# Minibinder changes against a Bacteroidota Aha1-like protein

The target was an Activator of Hsp90 ATPase homologue 1/2-like C-terminal domain-containing protein from Bacteroidota, and the binder was an 83-residue minibinder. All structures and outcomes here are model predictions, untested by experiment.

Target sequence: MDNNKNKIVRTLILNAGTDKVWNALTNPVQTKKYMFNCEVTSDWKVGSEIKWKGNYEGYESGERGKILEIDKYKKLKYSSIDPNFGIELKPENYLHITYHLNDLNEKTKLILTVESFNNDPKRMEHIAGGWDNIVLPAIERIFNQ

Starting design: DVVEEFMEEVFSKYGFSEEQKEEIREHLKEILELIPDDDDEKKLEKFLKKVLKELEKRPSDDADKLFKLIIFLLQRFMKQLMQ

Co-folded model of the target and the binder:
């Protein structure tokens, strides 16, 4: 782990076309499988809100952000913050999450980028661990079983 | 160790199946992989005490409902650590 780096880049090769991978990124039934049982909702337009809902008997996720870039089947970039965890709503405390999808004829190269804008190496360590140990393996299991 | 104490109390008090116990253990192991130091361990202790209190609020819930609540709360905590 590099102290001053605010960026994580990871790559998966998924045994599905970009249309199916895109569905996994944008369909709430699919996002539950890898995003801690949370359902994504958005109007899927630049500037639209993106929210993550994980309800169980009155508990819910507060994670939200905005769609920053979207090119269907190719690129999804959004901001993310969850004020329920005590983090201050400042621009530097948001994360930017980017998925790039490269079409490899019936397979997809998924490139994940996670960017932070504060200088908090411990925060980035937790973020990298969660993607590496939990989220990306779960995405891979959807397609590469 | 706070995780062992949590498991001993929960597994002795509630009638979870061996499969349910193993899933709880796996989620706790994932949490331990996300928390690299002692300051995070204090957060985990506080969180696990909250989980115990939430379980005590539901004396009429069966083991399947309590299991789902535990898994949900553990997943929510992991998601929180990624913020």

Binder helix 4 supplied most of the starting interface. Its Lys68, Leu69, Phe72 and Leu73 lay against a target loop bearing Tyr56 and Tyr59. Farther along, Gln75, Met78, Lys79 and Met82 gathered around target Phe36, while Gln80 and the terminal Gln83 met target Phe85. From binder helix 2, Glu30 and Leu34 touched Ile134 on a target helix, and binder Asp37 and Asp40 formed salt bridges with target Lys122.

## Step 1: Leu34Phe and Lys68Leu

With Leu34Phe and Lys68Leu, the binder was expected to bind far less tightly. Leu34 had contacted target His126, Gly129 and Ile134, and Lys68 had rested on target Tyr56. The variant could not be placed reliably, so its contacts were unknown. A rigid ring may have crowded the target helix, but either change could have been responsible. The starting design remained the running best.

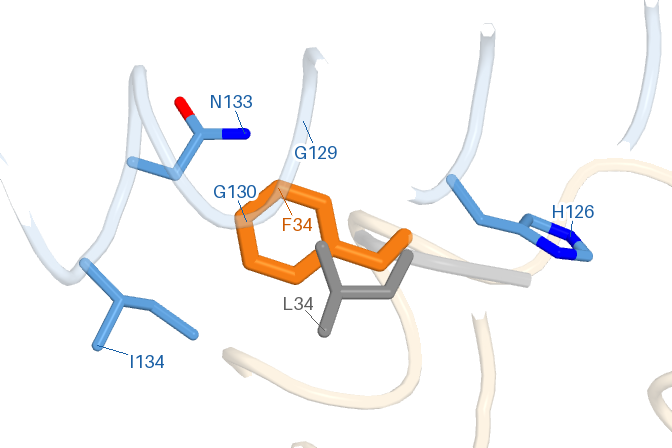
Leu34Phe laid onto the earlier pose, with the old side chain gray, the new one orange, and target residues including His126 and Ile134 blue. Throughout, dashed lines are the polar contacts of just the one model drawn; some don't hold up in repeat predictions, and the text doesn't count them.

## Step 2: Leu69Met and Gln80Val

In the Leu69Met and Gln80Val variant, the binder's predicted hold on the target was weaker. Met69 still lay against target Tyr56 and Val80 against target Phe85, so the contacts did not explain the loss. Valine's low helix propensity may have contributed. Neither change was kept.

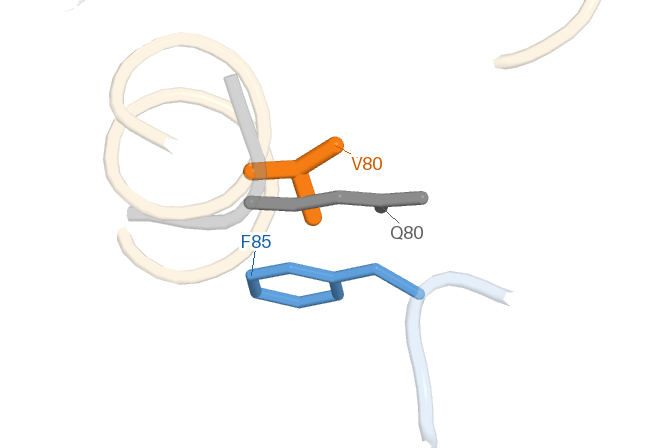
Gln80Val beside target Phe85.

## Step 3: Arg58Gln and Leu73Glu

Introduced into this binder, Arg58Gln and Leu73Glu were about neutral for predicted binding. Position 58 lost its salt bridge to target Glu57 and position 73 its packing against target Tyr59, while binder Arg76 picked up target Phe85. Neither lost contact appeared essential. The running best stood.

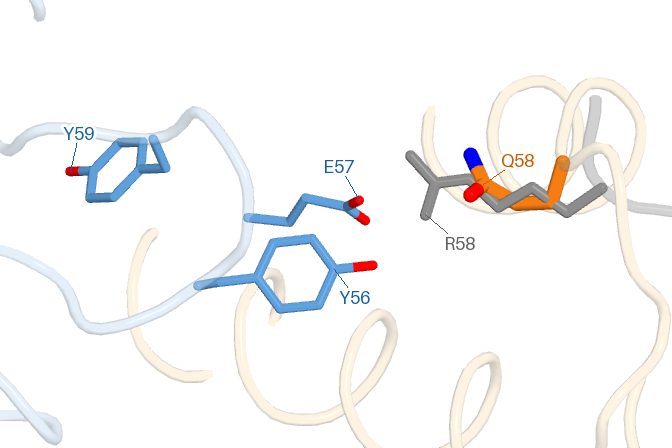
Arg58Gln near target Tyr56, Glu57 and Tyr59.

## Step 4: Leu34Ile and Lys79Arg

With Leu34Ile and Lys79Arg, the binder was expected to bind far more tightly. Ile34 kept target Ile134, shifted from Gly129 to Gly130, and traded a backbone hydrogen bond to His126 for packing against it. Glycines leave a shallow patch on a helix, which may have suited isoleucine's compact branching.

Arg79 kept target Phe36 and Cys38, added packing with Phe85 and a hydrogen bond to Ser61, and moved its salt bridge from Glu63 to Asp82. Arginine's flat, charged end can serve both aromatic and polar neighbors. The credit could not be divided, and both changes entered the running best.

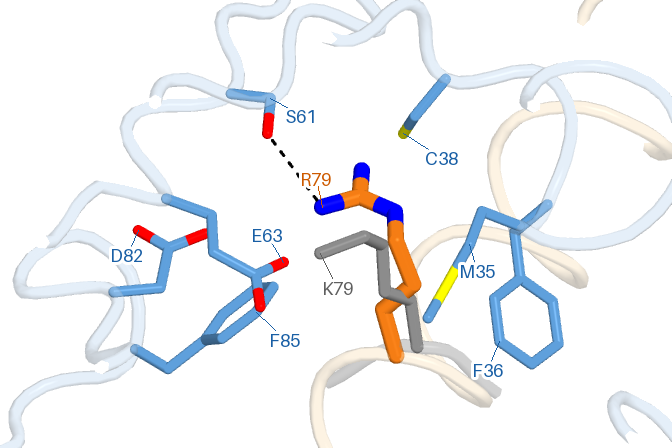
Lys79Arg among target Phe36, Cys38, Ser61, Glu63, Asp82 and Phe85.

## Step 5: Pro36Val and Gln80Phe

In the Pro36Val and Gln80Phe variant, the modelled hold on the target was stronger. Pro36, in a binder loop, had only grazed target Glu125, whereas Val36 settled against Lys122, Glu125 and His126, perhaps helped by a freer backbone. Phe80 met target Phe85 as glutamine had, now with a ring of its own. Either change could have helped, although binder Arg79 lost its bridge to target Asp82. Both were carried forward.

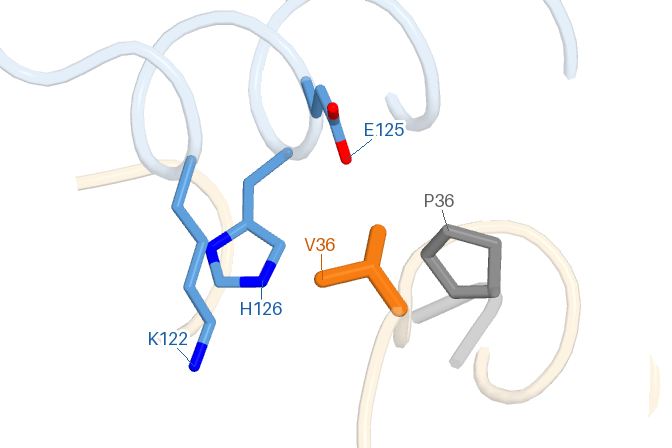
Pro36Val beside target Lys122, Glu125 and His126.

## Step 6: Ile34Met and Asp39Ile

Introduced together, Ile34Met and Asp39Ile were a large setback for predicted binding. Met34 retained target Gly130 and Ile134 but lost His126. In binder helix 3, Asp39 had formed a salt bridge with target Lys122, which uncharged Ile39 only brushed. Poorer packing, the missing charge or both may have been responsible. The pair was dropped.

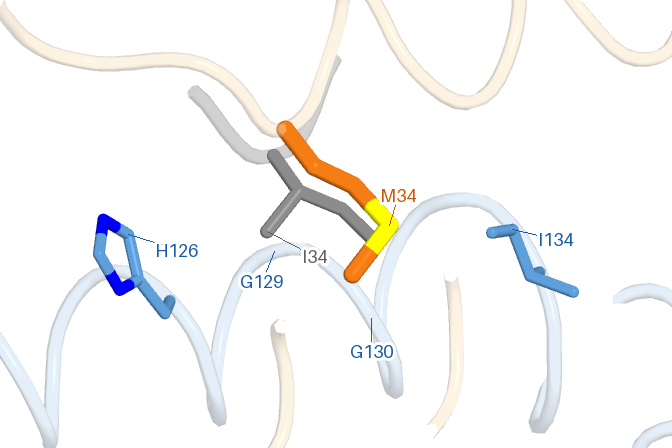
Ile34Met near target His126, Gly130 and Ile134.

## Step 7: Arg76Asp and Phe80Arg

With Arg76Asp and Phe80Arg, the binder was expected to bind about as tightly. In the running best, Arg76 hydrogen-bonded to the backbone of target Phe36; Asp76 bonded to target Ser61 instead. Arg80 still lay against target Phe85, suggesting that this contact did not require a ring. Neither change was adopted.

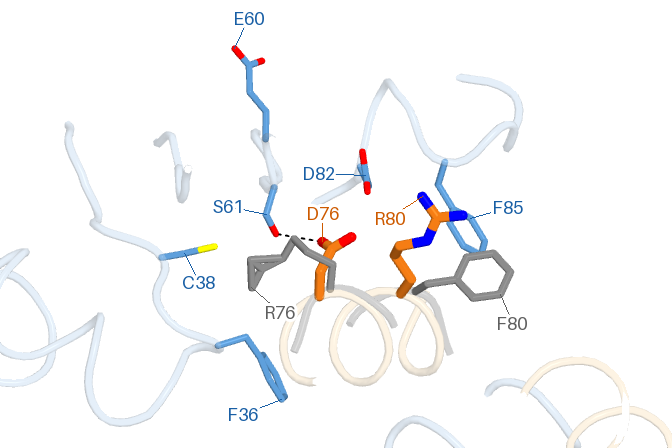
Arg76Asp and Phe80Arg with target Phe36, Ser61 and Phe85.

## Step 8: Asp39Glu and Arg76Asp

In the Asp39Glu and Arg76Asp variant, the computed hold was essentially unchanged. Glu39 preserved the negative charge and the salt bridge to target Lys122. Asp76 gave up the bond to target Phe36 and leaned on Phe85, while binder Arg79 regained its bridge to target Asp82, possibly compensating. The running best was retained.

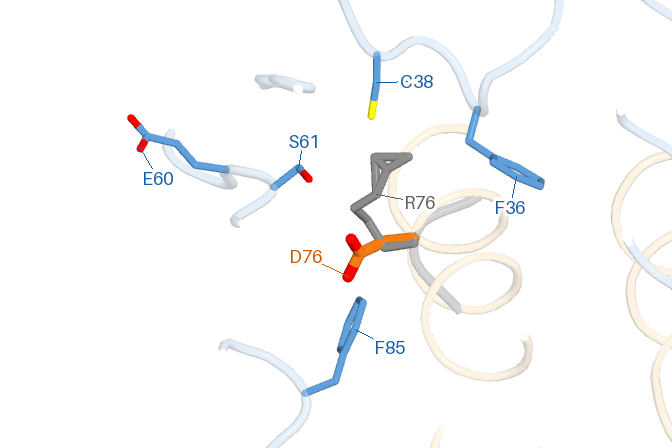
Arg76Asp near target Phe36, Ser61 and Phe85.

## Step 9: Gln75Tyr and Gln83Tyr

Introduced into the running best, Gln75Tyr and Gln83Tyr were a major setback for modelled binding. Tyr75 kept target Phe36 and added Asn37. Tyr83 reached target Glu63, Ser80, Ile81 and Leu95, but lost glutamine's contact with Ile87 and its hydrogen bond to the Asp82 backbone. The wider packing may have been a poor exchange for that bond, though Tyr75 could also have hurt. Both were discarded.

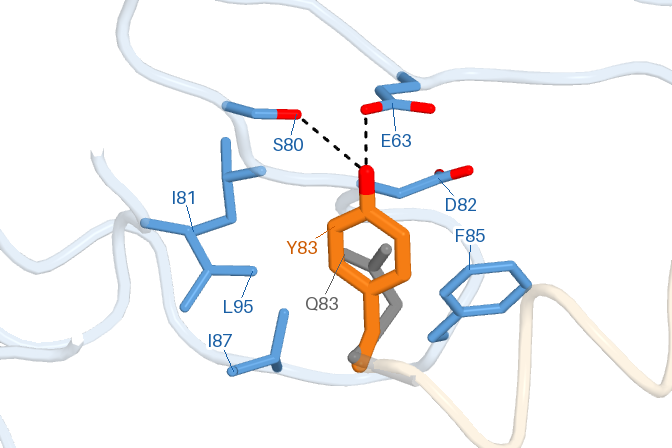
Gln83Tyr among target Glu63, Ser80, Asp82, Phe85 and Leu95.

## Step 10: Glu33Gln and Arg76Asn

With Glu33Gln and Arg76Asn, binding was expected to be about as tight as before. In binder helix 2, Gln33 touched target Asn133 just as glutamate had, so the charge seemed unnecessary. Asn76 exchanged the bond to target Phe36 for contact with Phe85. The running best did not change.

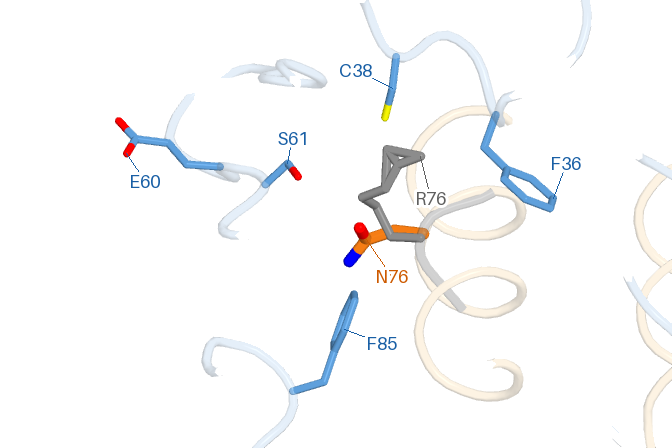
Arg76Asn beside target Phe36 and Phe85.

## Step 11: Arg76Ser and Phe80Lys

In the Arg76Ser and Phe80Lys variant, the predicted hold stayed about the same. The short Ser76 lost the bond to target Phe36 and scarcely reached Phe85. Lys80 maintained the packing against target Phe85, its hydrocarbon stem plausibly standing in for the ring. Neither was carried forward.

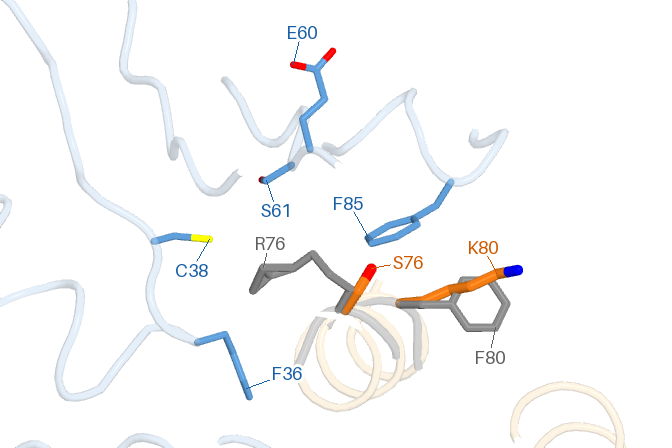
Arg76Ser and Phe80Lys near target Phe36, Ser61 and Phe85.

## Step 12: Lys65Tyr and Met78Phe

Introduced into helix 4, Lys65Tyr and Met78Phe were a large setback for computed binding. Tyr65 still touched target Glu57 but lost lysine's salt bridge to it and the backbone hydrogen bond to target Tyr56. Phe78 kept target Phe36 and Ile134 and added Gly130, while binder Ile34 slipped from target His126, Gly130 and Ile134 onto Gly129. The ring may have displaced Ile34, though its effect was not isolated. The pair was rejected.

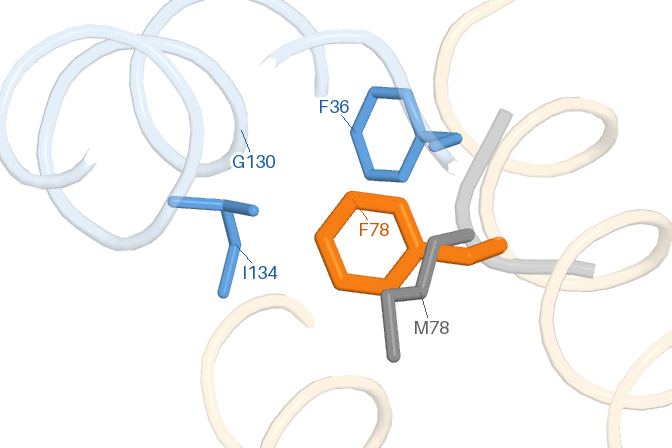
Met78Phe against target Phe36, Gly130 and Ile134.

## Step 13: Leu73Val and Gln83Trp

With Leu73Val and Gln83Trp, the binder was expected to bind much less tightly. Val73 preserved leucine's contact with target Tyr59. Trp83 spread onto target strand residues Ser80, Ile81 and Leu95, but the hydrogen bonds to target Asp82 and Arg123 disappeared. As in step 9, bulk at the terminus seemed to cost polar anchoring. The running best stood.

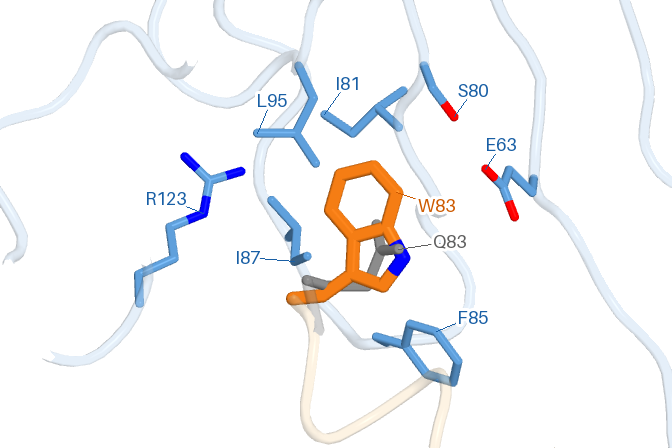
Gln83Trp among target Ser80, Ile81, Phe85, Leu95 and Arg123.

## Step 14: Leu73Ile and Gln83Phe

In the Leu73Ile and Gln83Phe variant, the modelled hold was far weaker. Ile73 stayed on target Tyr59. Phe83 kept its backbone bond to target Arg123, but left Phe85 and Ile87 for Glu63 and Leu95, and its side chain could not hydrogen-bond to Asp82. This again suggested trouble with a terminal ring, although none was tried alone. Neither change was kept.

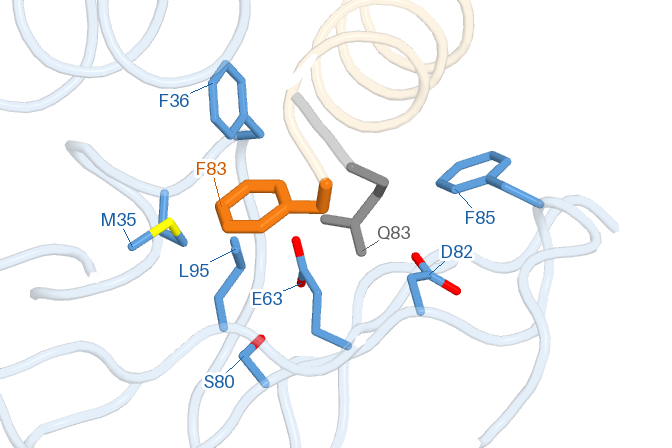
Gln83Phe near target Glu63, Asp82, Phe85 and Leu95.

## Step 15: Glu33Gln and Arg76Gln

Introduced together, Glu33Gln and Arg76Gln were roughly neutral for predicted binding. Gln33 again kept target Asn133. Gln76 left target Phe36 and hydrogen-bonded to target Tyr59, while binder Glu54 lost its own bond to that tyrosine, so one contact may simply have replaced another. The running best was retained.

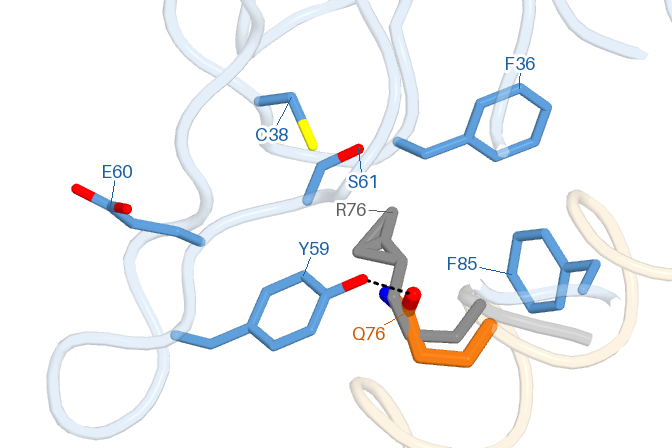
Arg76Gln with target Phe36, Tyr59 and Phe85.

## Step 16: Leu73Phe and Gln83Asn

With Leu73Phe and Gln83Asn, the binder was expected to bind about as tightly. Phe73 lay against target Tyr59 as leucine had. Asn83 lost target Ile87 but preserved the Phe85 contact and the hydrogen bonds to Asp82 and Arg123, consistent with a small amide suiting this site. The pair was not adopted.

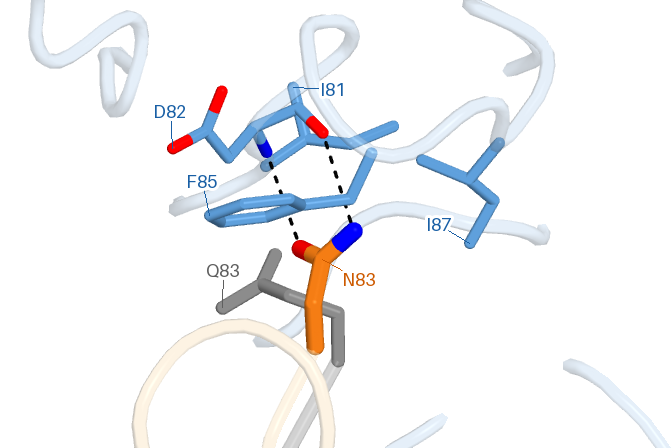
Gln83Asn beside target Ile81, Asp82, Phe85 and Ile87.

## The overall best design

The best design came from step 5 and carried Leu34Ile, Pro36Val, Lys79Arg and Gln80Phe. It was predicted to bind far better than the start, with a confidently modelled interface.

Final sequence: DVVEEFMEEVFSKYGFSEEQKEEIREHLKEILEIIVDDDDEKKLEKFLKKVLKELEKRPSDDADKLFKLIIFLLQRFMRFLMQ

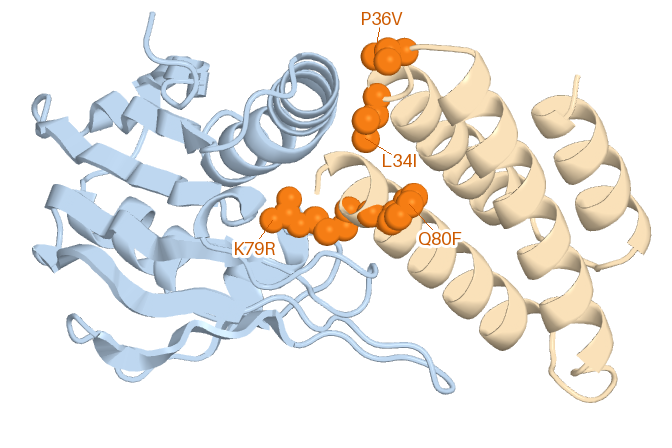
The final complex, with the target pale blue, the binder pale orange and side chains that differ from the start as orange spheres.

## What this target wants from a binder

Against the target helix running through His126, Gly130 and Ile134, the predictions favored compact, branched hydrophobic side chains: isoleucine at binder position 34 and valine at 36. Acidic residues at binder positions 37, 39 and 40 complemented target Lys122.

In the favored design, helix 4 covered the target's aromatic loop residues. Binder Leu69 and Phe72 met target Tyr56 and Tyr59, with binder Lys65 bridging to target Glu57 nearby. Binder Met78, Arg79 and Met82 surrounded target Phe36, and the arginine also reached target Phe85 and Glu63. At binder position 83, the predictions favored glutamine or asparagine, able to hydrogen-bond to the target's Asp82 backbone. Binder positions 73 and 76 were more permissive, and position 80 accepted a ring or a long basic chain.

The predictions disfavored variants with an aromatic residue at binder position 83, phenylalanine or methionine at 34, phenylalanine at 78, or no charge at 39 or 65. Because changes always came in pairs, each of these warnings is an inference, best supported at position 83.